The starting design was a 69-residue minibinder that lay against a CBM6 domain-containing protein from Actinomycetes, pairing two of its own strands with strands of the target.

Target sequence: MINHTPANGGKTVGNIENGDWISFTPYVLGNAKNFTARVSSAGAGGTLEIRSGSPTGRLLGTVTVPVTGDWETFQDVKTTLTKPPTGTTTLSLVFKGGAGALFDVDDFTIGTG

Starting binder sequence: QNLKDYLKLVISFRKSKKKTYTYRPKSISNDPNSAFVLLEDVEDKKAPPLLLEIKASKDSIKIRFLIFH

Here is the predicted structure of the unmutated complex.
Amino acid sequence: MINHTPANGGKTVGNIENGDWISFTPYVLGNAKNFTARVSSAGAGGTLEIRSGSPTGRLLGTVTVPVTGDWETFQDVKTTLTKPPTGTTTLSLVFKGGAGALFDVDDFTIGTG
Amino acid sequence: QNLKDYLKLVISFRKSKKKTYTYRPKSISNDPNSAFVLLEDVEDKKAPPLLLEIKASKDSIKIRFLIFH
Repeated sequence: MINHTPANGGKTVGNIENGDWISFTPYVLGNAKNFTARVSSAGAGGTLEIRSGSPTGRLLGTVTVPVTGDWETFQDVKTTLTKPPTGTTTLSLVFKGGAGALFDVDDFTIGTG
Repeated sequence: QNLKDYLKLVISFRKSKKKTYTYRPKSISNDPNSAFVLLEDVEDKKAPPLLLEIKASKDSIKIRFLIFH
């Protein structure tokens, strides 16, 4: 089976299914305004939710991940973040969608510009 | 935001079997604009490690998954 190999030479967060999540702590979002993820999908596609506090915490933003047709065909998806907390939090990325594999995430960027 | 802030970054995640995995930094190496953070499973030292590249610019932080299983 061919592994997913992104153009940047790394691995992806792969085998993502509905209800999966990844959290980063401690995290300071500060005055962050935007979230961009580099994603691919030959599966169901889906939704990536950005939350603070926990995987069930306050929703900061949502991006839709399209079916790109190929696990090695990536594109950027972006949203604005709503009122991120100014102090230390847990940044949670929560994955939602239909049955089976949803999408891969190669990287993400959180910016203040 | 300084790359040093990411020296304590802990990653937790859940996969489809509802098991939660938690990884803590084991080692970090830098170049001027990037940190490479190797993380190990806190409960299973034989588990494959994670490797992130964290890049800072004036306006953004990028987190790149170099090794994630």

In binder strand 1, V10, S12 and R14 made backbone hydrogen bonds with target T25, S23 and W21. In strand 5, I61, I63 and F65 paired similarly with target I110, F108 and D106. Binder I11, F13, F65 and F68 covered a hydrophobic patch around target V13, I22 and F24, while binder Y6, in the N-terminal loop, leaned on target Y27.

All structures and binding effects here were predicted by computation, and none is an experimental result. Each step modified the reference, meaning the best design up to that point, and was judged against it.

Step 1 changed I to V at position 63, in strand 5, and was predicted to be neutral. The shorter side chain still rested on target F108 and the backbone bond survived, so valine seemed an adequate substitute. Binder Y6 and I11 lost contact with target Y27 and I22, respectively. The starting design remained the reference.

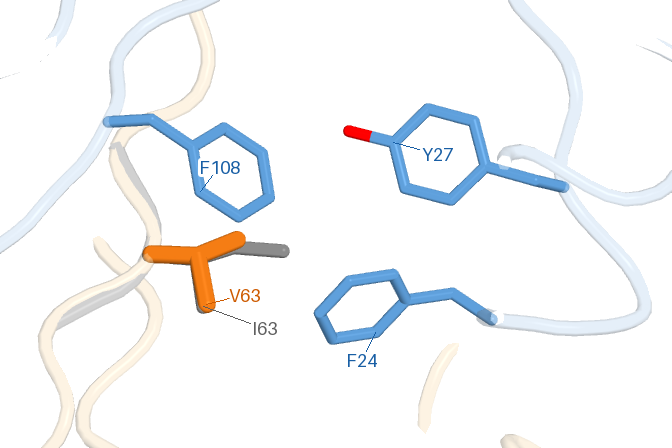
I to V at position 63, with the old side chain gray, the new one orange, and target F24, Y27 and F108 blue. These views use one predicted model apiece and draw its polar contacts as dashes; the text follows the consensus of the predictions, so the two can differ.

Step 2 combined I to T at position 11, K to V at 15, S to N at 60 and L to F at 66, and computed binding went down. Binder T11 still met target I22 and F24, and binder N60 settled against target T109. However, valine at 15 lacked lysine's hydrogen bonds to the backbone of target G14 and N15, one possible cost. The set was dropped.

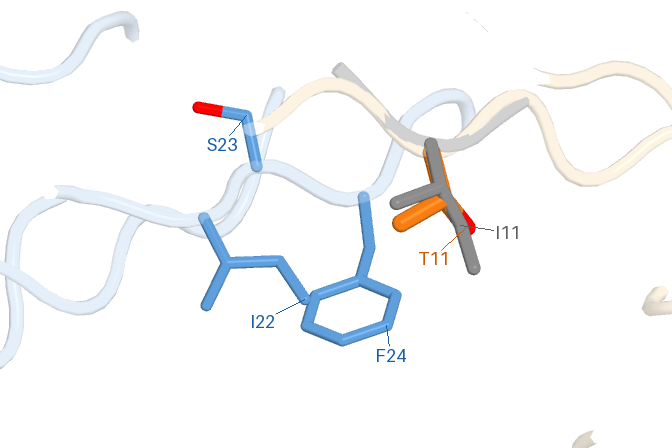
I to T at position 11, beside target I22, S23 and F24.

Step 3 changed S to A at position 12, S to E at 60, I to G at 61 and I to Y at 63, for a large predicted loss. The binder sat differently, with none of these residues holding a stable contact. Flexible glycine and bulky tyrosine may have disrupted strand 5. Nothing was kept.

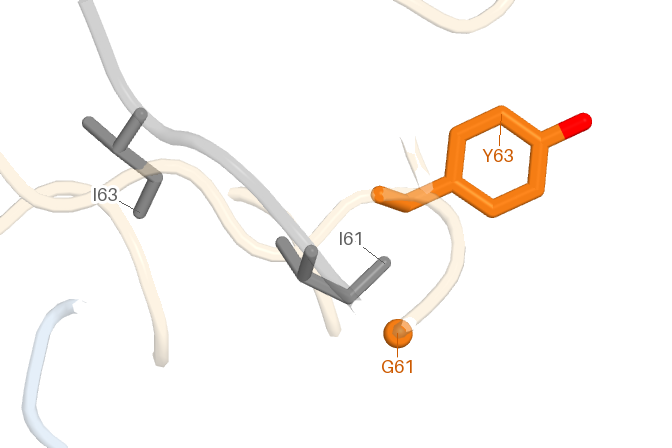
I to Y at position 63 and I to G at 61, with the old binder overlaid on the new pose.

In step 4, R to V at position 14 left computed binding essentially level and the reference unchanged. This strand 1 residue lost its hydrogen bond to target G19 but kept its pairing and packing with target W21, suggesting that arginine's polar tip was dispensable.

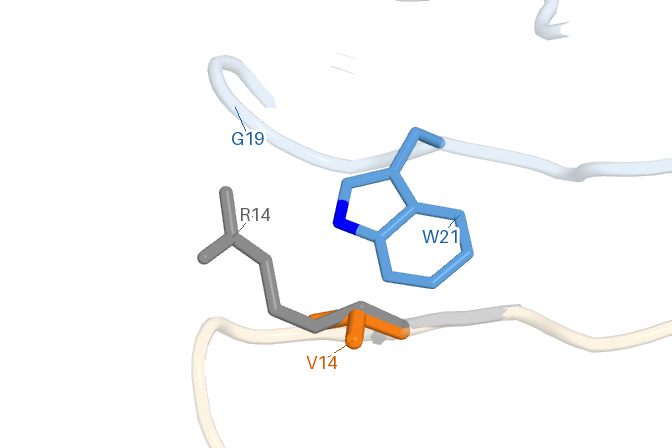
R to V at position 14, near target G19 and W21.

Step 5, L to F at position 66, was predicted to be beneficial. Leucine had only grazed target G10 and K11, and phenylalanine only grazed target T5, so the benefit was probably indirect. Elsewhere, binder Y6 gained a hydrogen bond to the backbone of target V28, binder L9 reached target Y27, and binder K15 rested against target N15. This design became the reference.

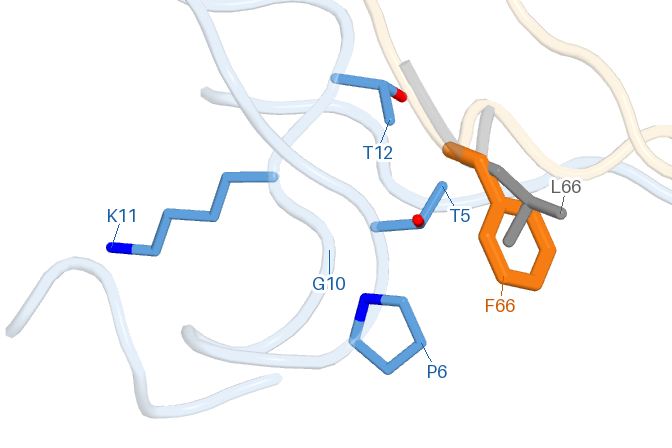
L to F at position 66, with target T5, G10 and K11.

Step 6 changed Y to F at position 6, V to F at 10, I to V at 61 and F to Q at 68, and the predicted effect was negative. Backbone pairing at 10 and 61 persisted, but the binder shifted and Q68 left the hydrophobic patch. Binder F6, lacking tyrosine's hydroxyl, held neither target Y27 nor V28. Any of these differences could have contributed, and the set was discarded.

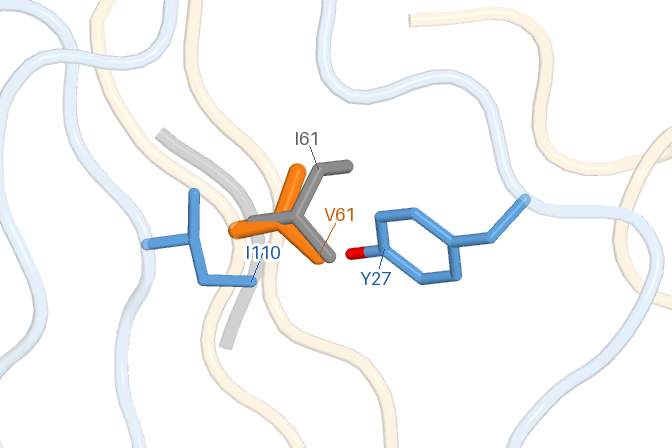
I to V at position 61, beside target Y27 and I110.

Step 7, D to N at position 5, was computed to be strongly unfavorable and was not adopted. Aspartate had merely brushed target P26, yet with its charge gone, binder Y6 let go of target Y27 and V28, and binder L9 of target T25. The cost may have come from unsettling the N-terminal loop.

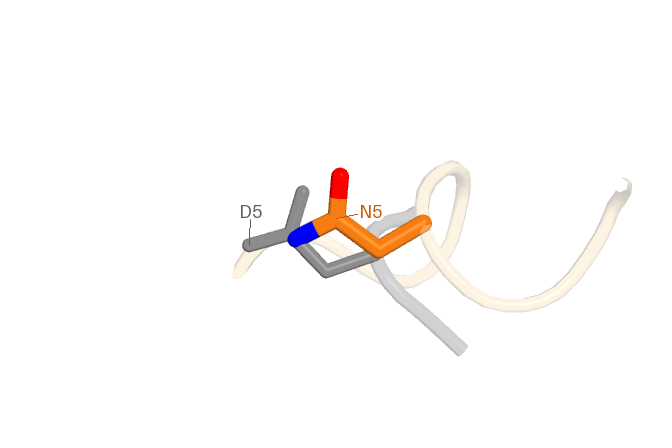
D to N at binder position 5.

Step 8 combined D to N at position 5, F to Y at 13, E to D at 43 and F to L at 66, giving a predicted gain. Binder Y13 lay on target I22 as phenylalanine had, N5 and L66 made only glancing contacts, and D43 made no lasting one. These contacts did not explain the gain, but the contrast with steps 5 and 7 showed that a change can fare differently in company. All four changes entered the reference.

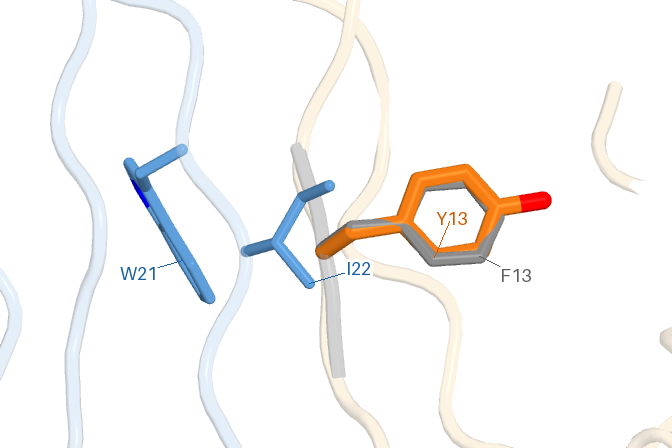
F to Y at position 13, next to target W21 and I22.

With I to N at position 61 in step 9, computed binding went down. The backbone bond to target I110 remained, but binder Y6 and L9 came off target Y27, and the bond to target V28 disappeared. Isoleucine, which is hydrophobic and suits strands, may have supported this corner better than polar asparagine, and it was retained.

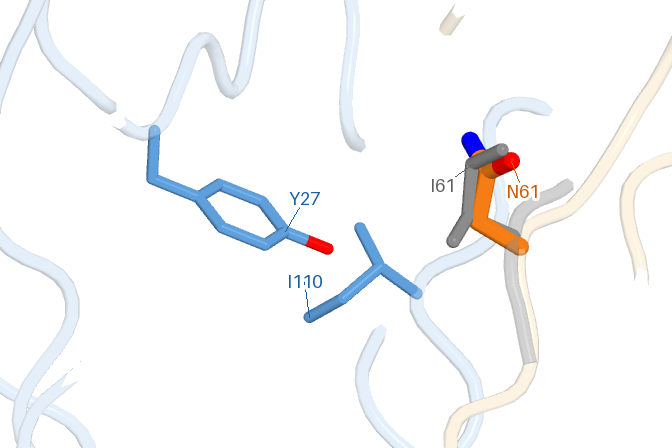
I to N at position 61, beside target Y27 and I110.

Step 10 changed V to Y at position 10, D to R at 59, K to W at 62 and F to L at 65, and was predicted to be severely deleterious. The original residues had engaged target T25, T112, D107 and the hydrophobic patch, respectively. The variant could not be placed reliably on the target, leaving no new contacts to interpret, and the reference stood.

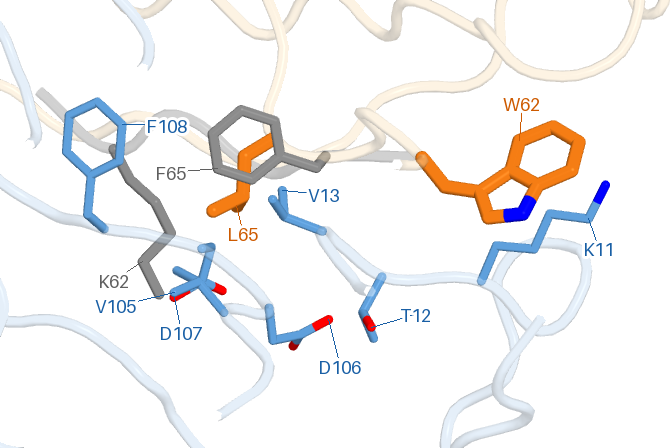
F to L at position 65 and K to W at 62, with target V13, V105, D107 and F108.

Step 11 brought L to Y at position 9, I to V at 11, S to N at 16 and I to M at 61, for a predicted loss. Binder Y9 and V11 still touched target F24, and the backbone bonds at 16 and 61 held. Binder Y6 again lost target Y27 and V28, perhaps crowded by the larger residue at 9. None of the changes was kept.

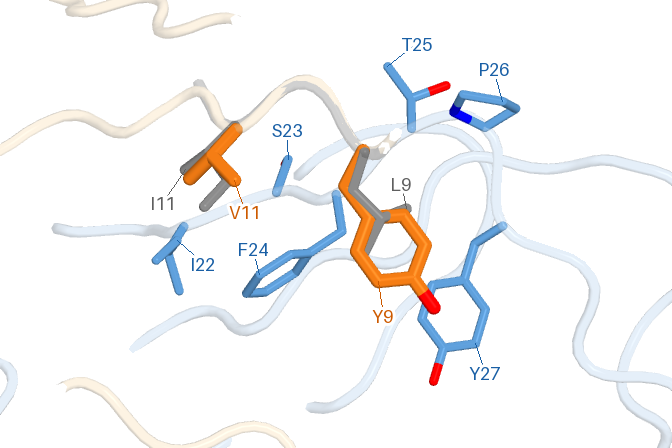
L to Y at position 9 and I to V at 11, along target I22 through Y27.

In step 12, F to H at position 68 had a strongly negative predicted effect. Phenylalanine had covered target V13 and I22, whereas the more polar histidine only skimmed target T5, plausibly because it suited that greasy surface poorly. Binder Y6 also lost its bond to target V28, and binder L9 left target Y27. Phenylalanine stayed.

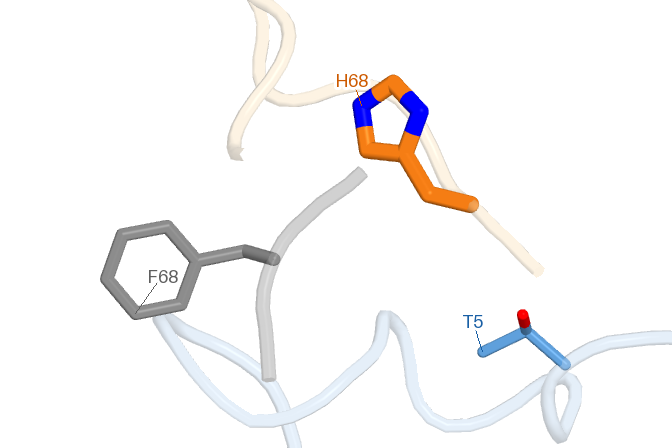
F to H at position 68, near target T5, with the old binder overlaid on the new pose.

Step 13 paired K to N at position 8 with D to S at 31, and computed binding went up. Loop residue 8 stayed at the fringe of target T25 and P26, and residue 31, in binder strand 2, had no persistent target contact before or after. The contacts offered no explanation. Both changes were carried forward.

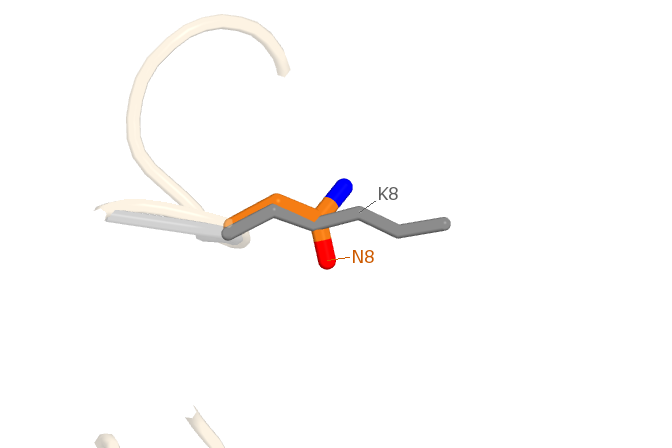
K to N at binder position 8.

Step 14, F to A at position 65, was predicted to be neutral. This was surprising, since the ring had nestled among target T12, V13, I22, F24, V105 and F108, while alanine scarcely reached the target. New contacts may have compensated, including binder I63 against target Y27 and a hydrogen bond from binder K15 to target N15. The reference kept F65.

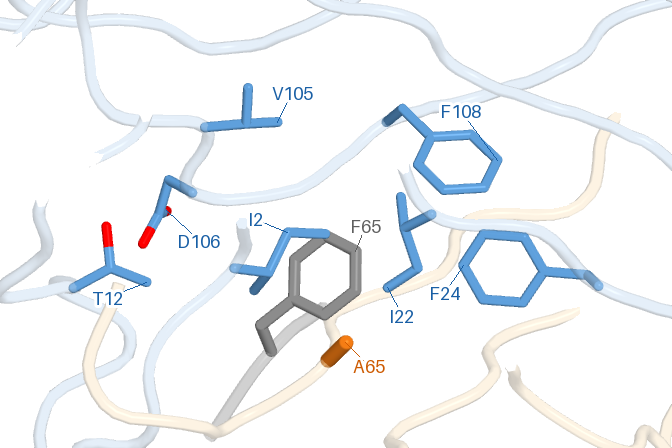
F to A at position 65, among target T12, I22, F24, V105 and F108.

Step 15 changed V to I at position 10, with no appreciable predicted gain or loss. Both branched residues suit a strand, and the bond to target T25 ran through the backbone, which probably made the extra carbon unimportant. Valine remained.

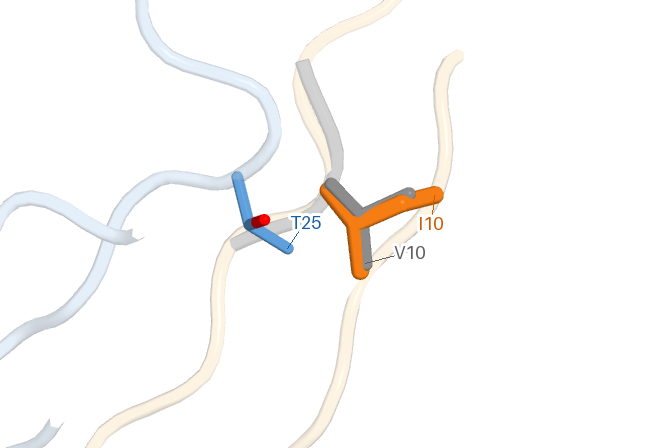
V to I at position 10, opposite target T25.

Step 16 changed S to R at position 12, D to E at 59, R to K at 64 and F to V at 68, and the predicted effect was neutral. Contacts at 12 and 59 were preserved. Binder K64 formed a salt bridge with target D106 but approached the like-charged target R38. Binder V68 lost the hydrophobic patch, so that loss was either tolerable or offset here. The reference did not change.

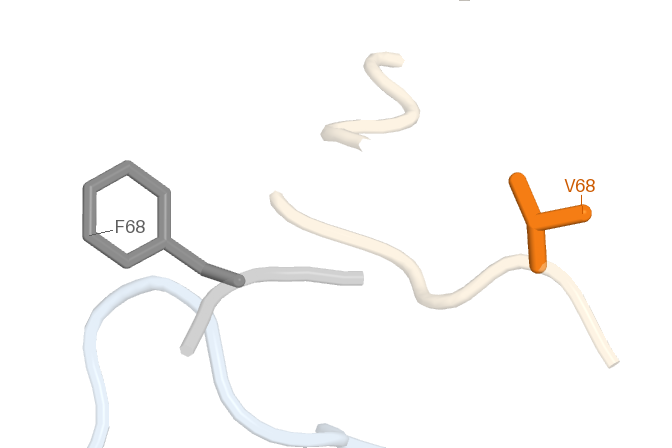
F to V at position 68, with the old binder overlaid on the new pose.

Step 17 combined V to L at position 10, I to N at 11, K to R at 17 and I to W at 67, and computed binding went down sharply. The binder slid, so that its K19 and Y21 paired with the target strand bearing W21, while binder N11 lost touch with target I22 and F24. A polar amide facing that hydrophobic surface may have encouraged the slip. The set was discarded.

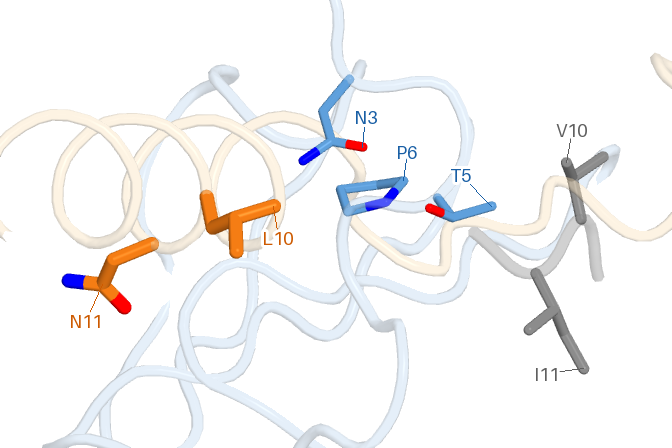
V to L at position 10 and I to N at 11, near target N3, T5 and P6, with the old binder overlaid on the new pose.

Step 18 changed N to Q at position 8, V to Q at 10, S to L at 12 and R to S at 64, and was computed to be unfavorable. Strand 1 kept its pairing, but the short binder S64 hardly reached target D107, where arginine had rested, and binder L9 left target Y27. New salt bridges to target D20 and D107 apparently did not compensate, and the reference stood.

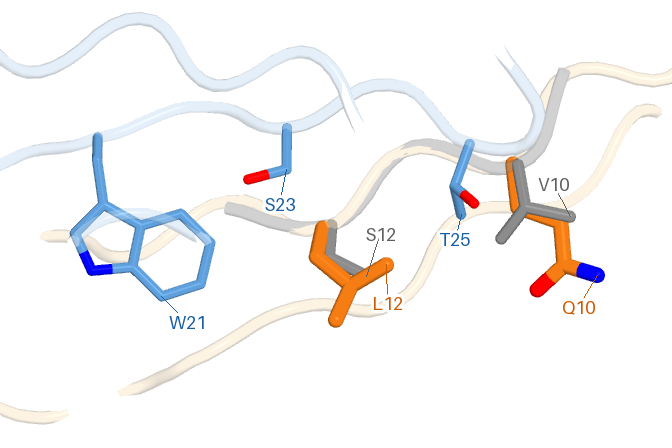
S to L at position 12 and V to Q at 10, along target W21, S23 and T25.

Step 19 joined S to L at position 60 with F to S at 65, and was predicted to be deleterious. Binder L60 gained contact with target T109, while binder S65 gave up the hydrophobic patch. Since alanine had been tolerated at 65, serine's polarity or the change at 60 seemed a likelier cause than lost bulk alone. Neither was kept.

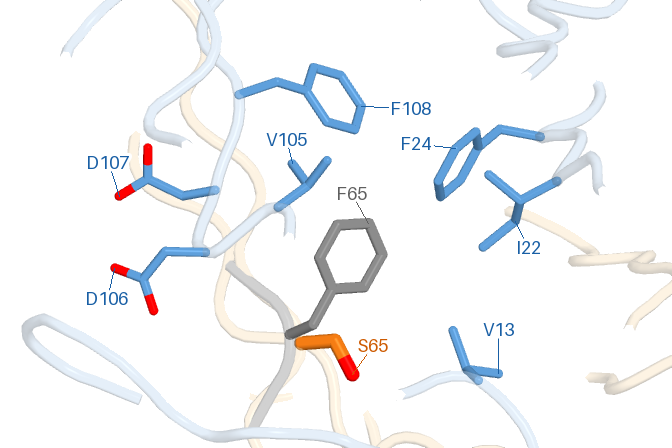
F to S at position 65, among target V13, I22, F24, D106 and F108.

The best design overall came from step 13, with a large predicted gain over the start and a confidently modelled interface. It carried D to N at position 5, K to N at 8, F to Y at 13, D to S at 31 and E to D at 43.

Final binder sequence: QNLKNYLNLVISYRKSKKKTYTYRPKSISNSPNSAFVLLEDVDDKKAPPLLLEIKASKDSIKIRFLIFH

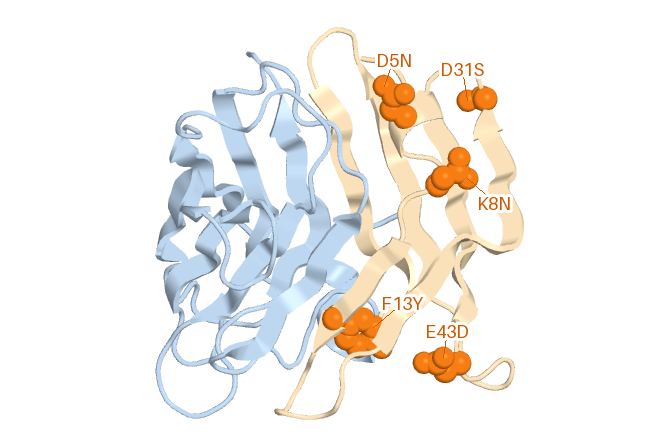
The final complex, with the target pale blue, the binder pale orange and side chains that differ from the start as orange spheres.

For this target, the predictions favored preserving backbone pairing on both sides of the hydrophobic patch: binder positions 10, 12 and 14 with target T25, S23 and W21, and binder positions 59, 61 and 63 with target T112, I110 and F108. They favored isoleucine at 11 and 61, and accepted valine or isoleucine at 10 and 63 and either arginine or valine at 14. They also favored an N-terminal loop holding binder Y6 against target Y27 and V28, as losing that hydrogen bond repeatedly accompanied predicted losses.

Nonpolar residues suited positions 65 and 68. The best design had phenylalanine at both, although alanine at 65 was tolerated, as was valine at 68 in combination. The predictions argued against polar replacements at 61 and 68 and, less certainly because other changes came along, at 11 and 65. The predicted gains came from peripheral or conservative changes that left the paired strands in place.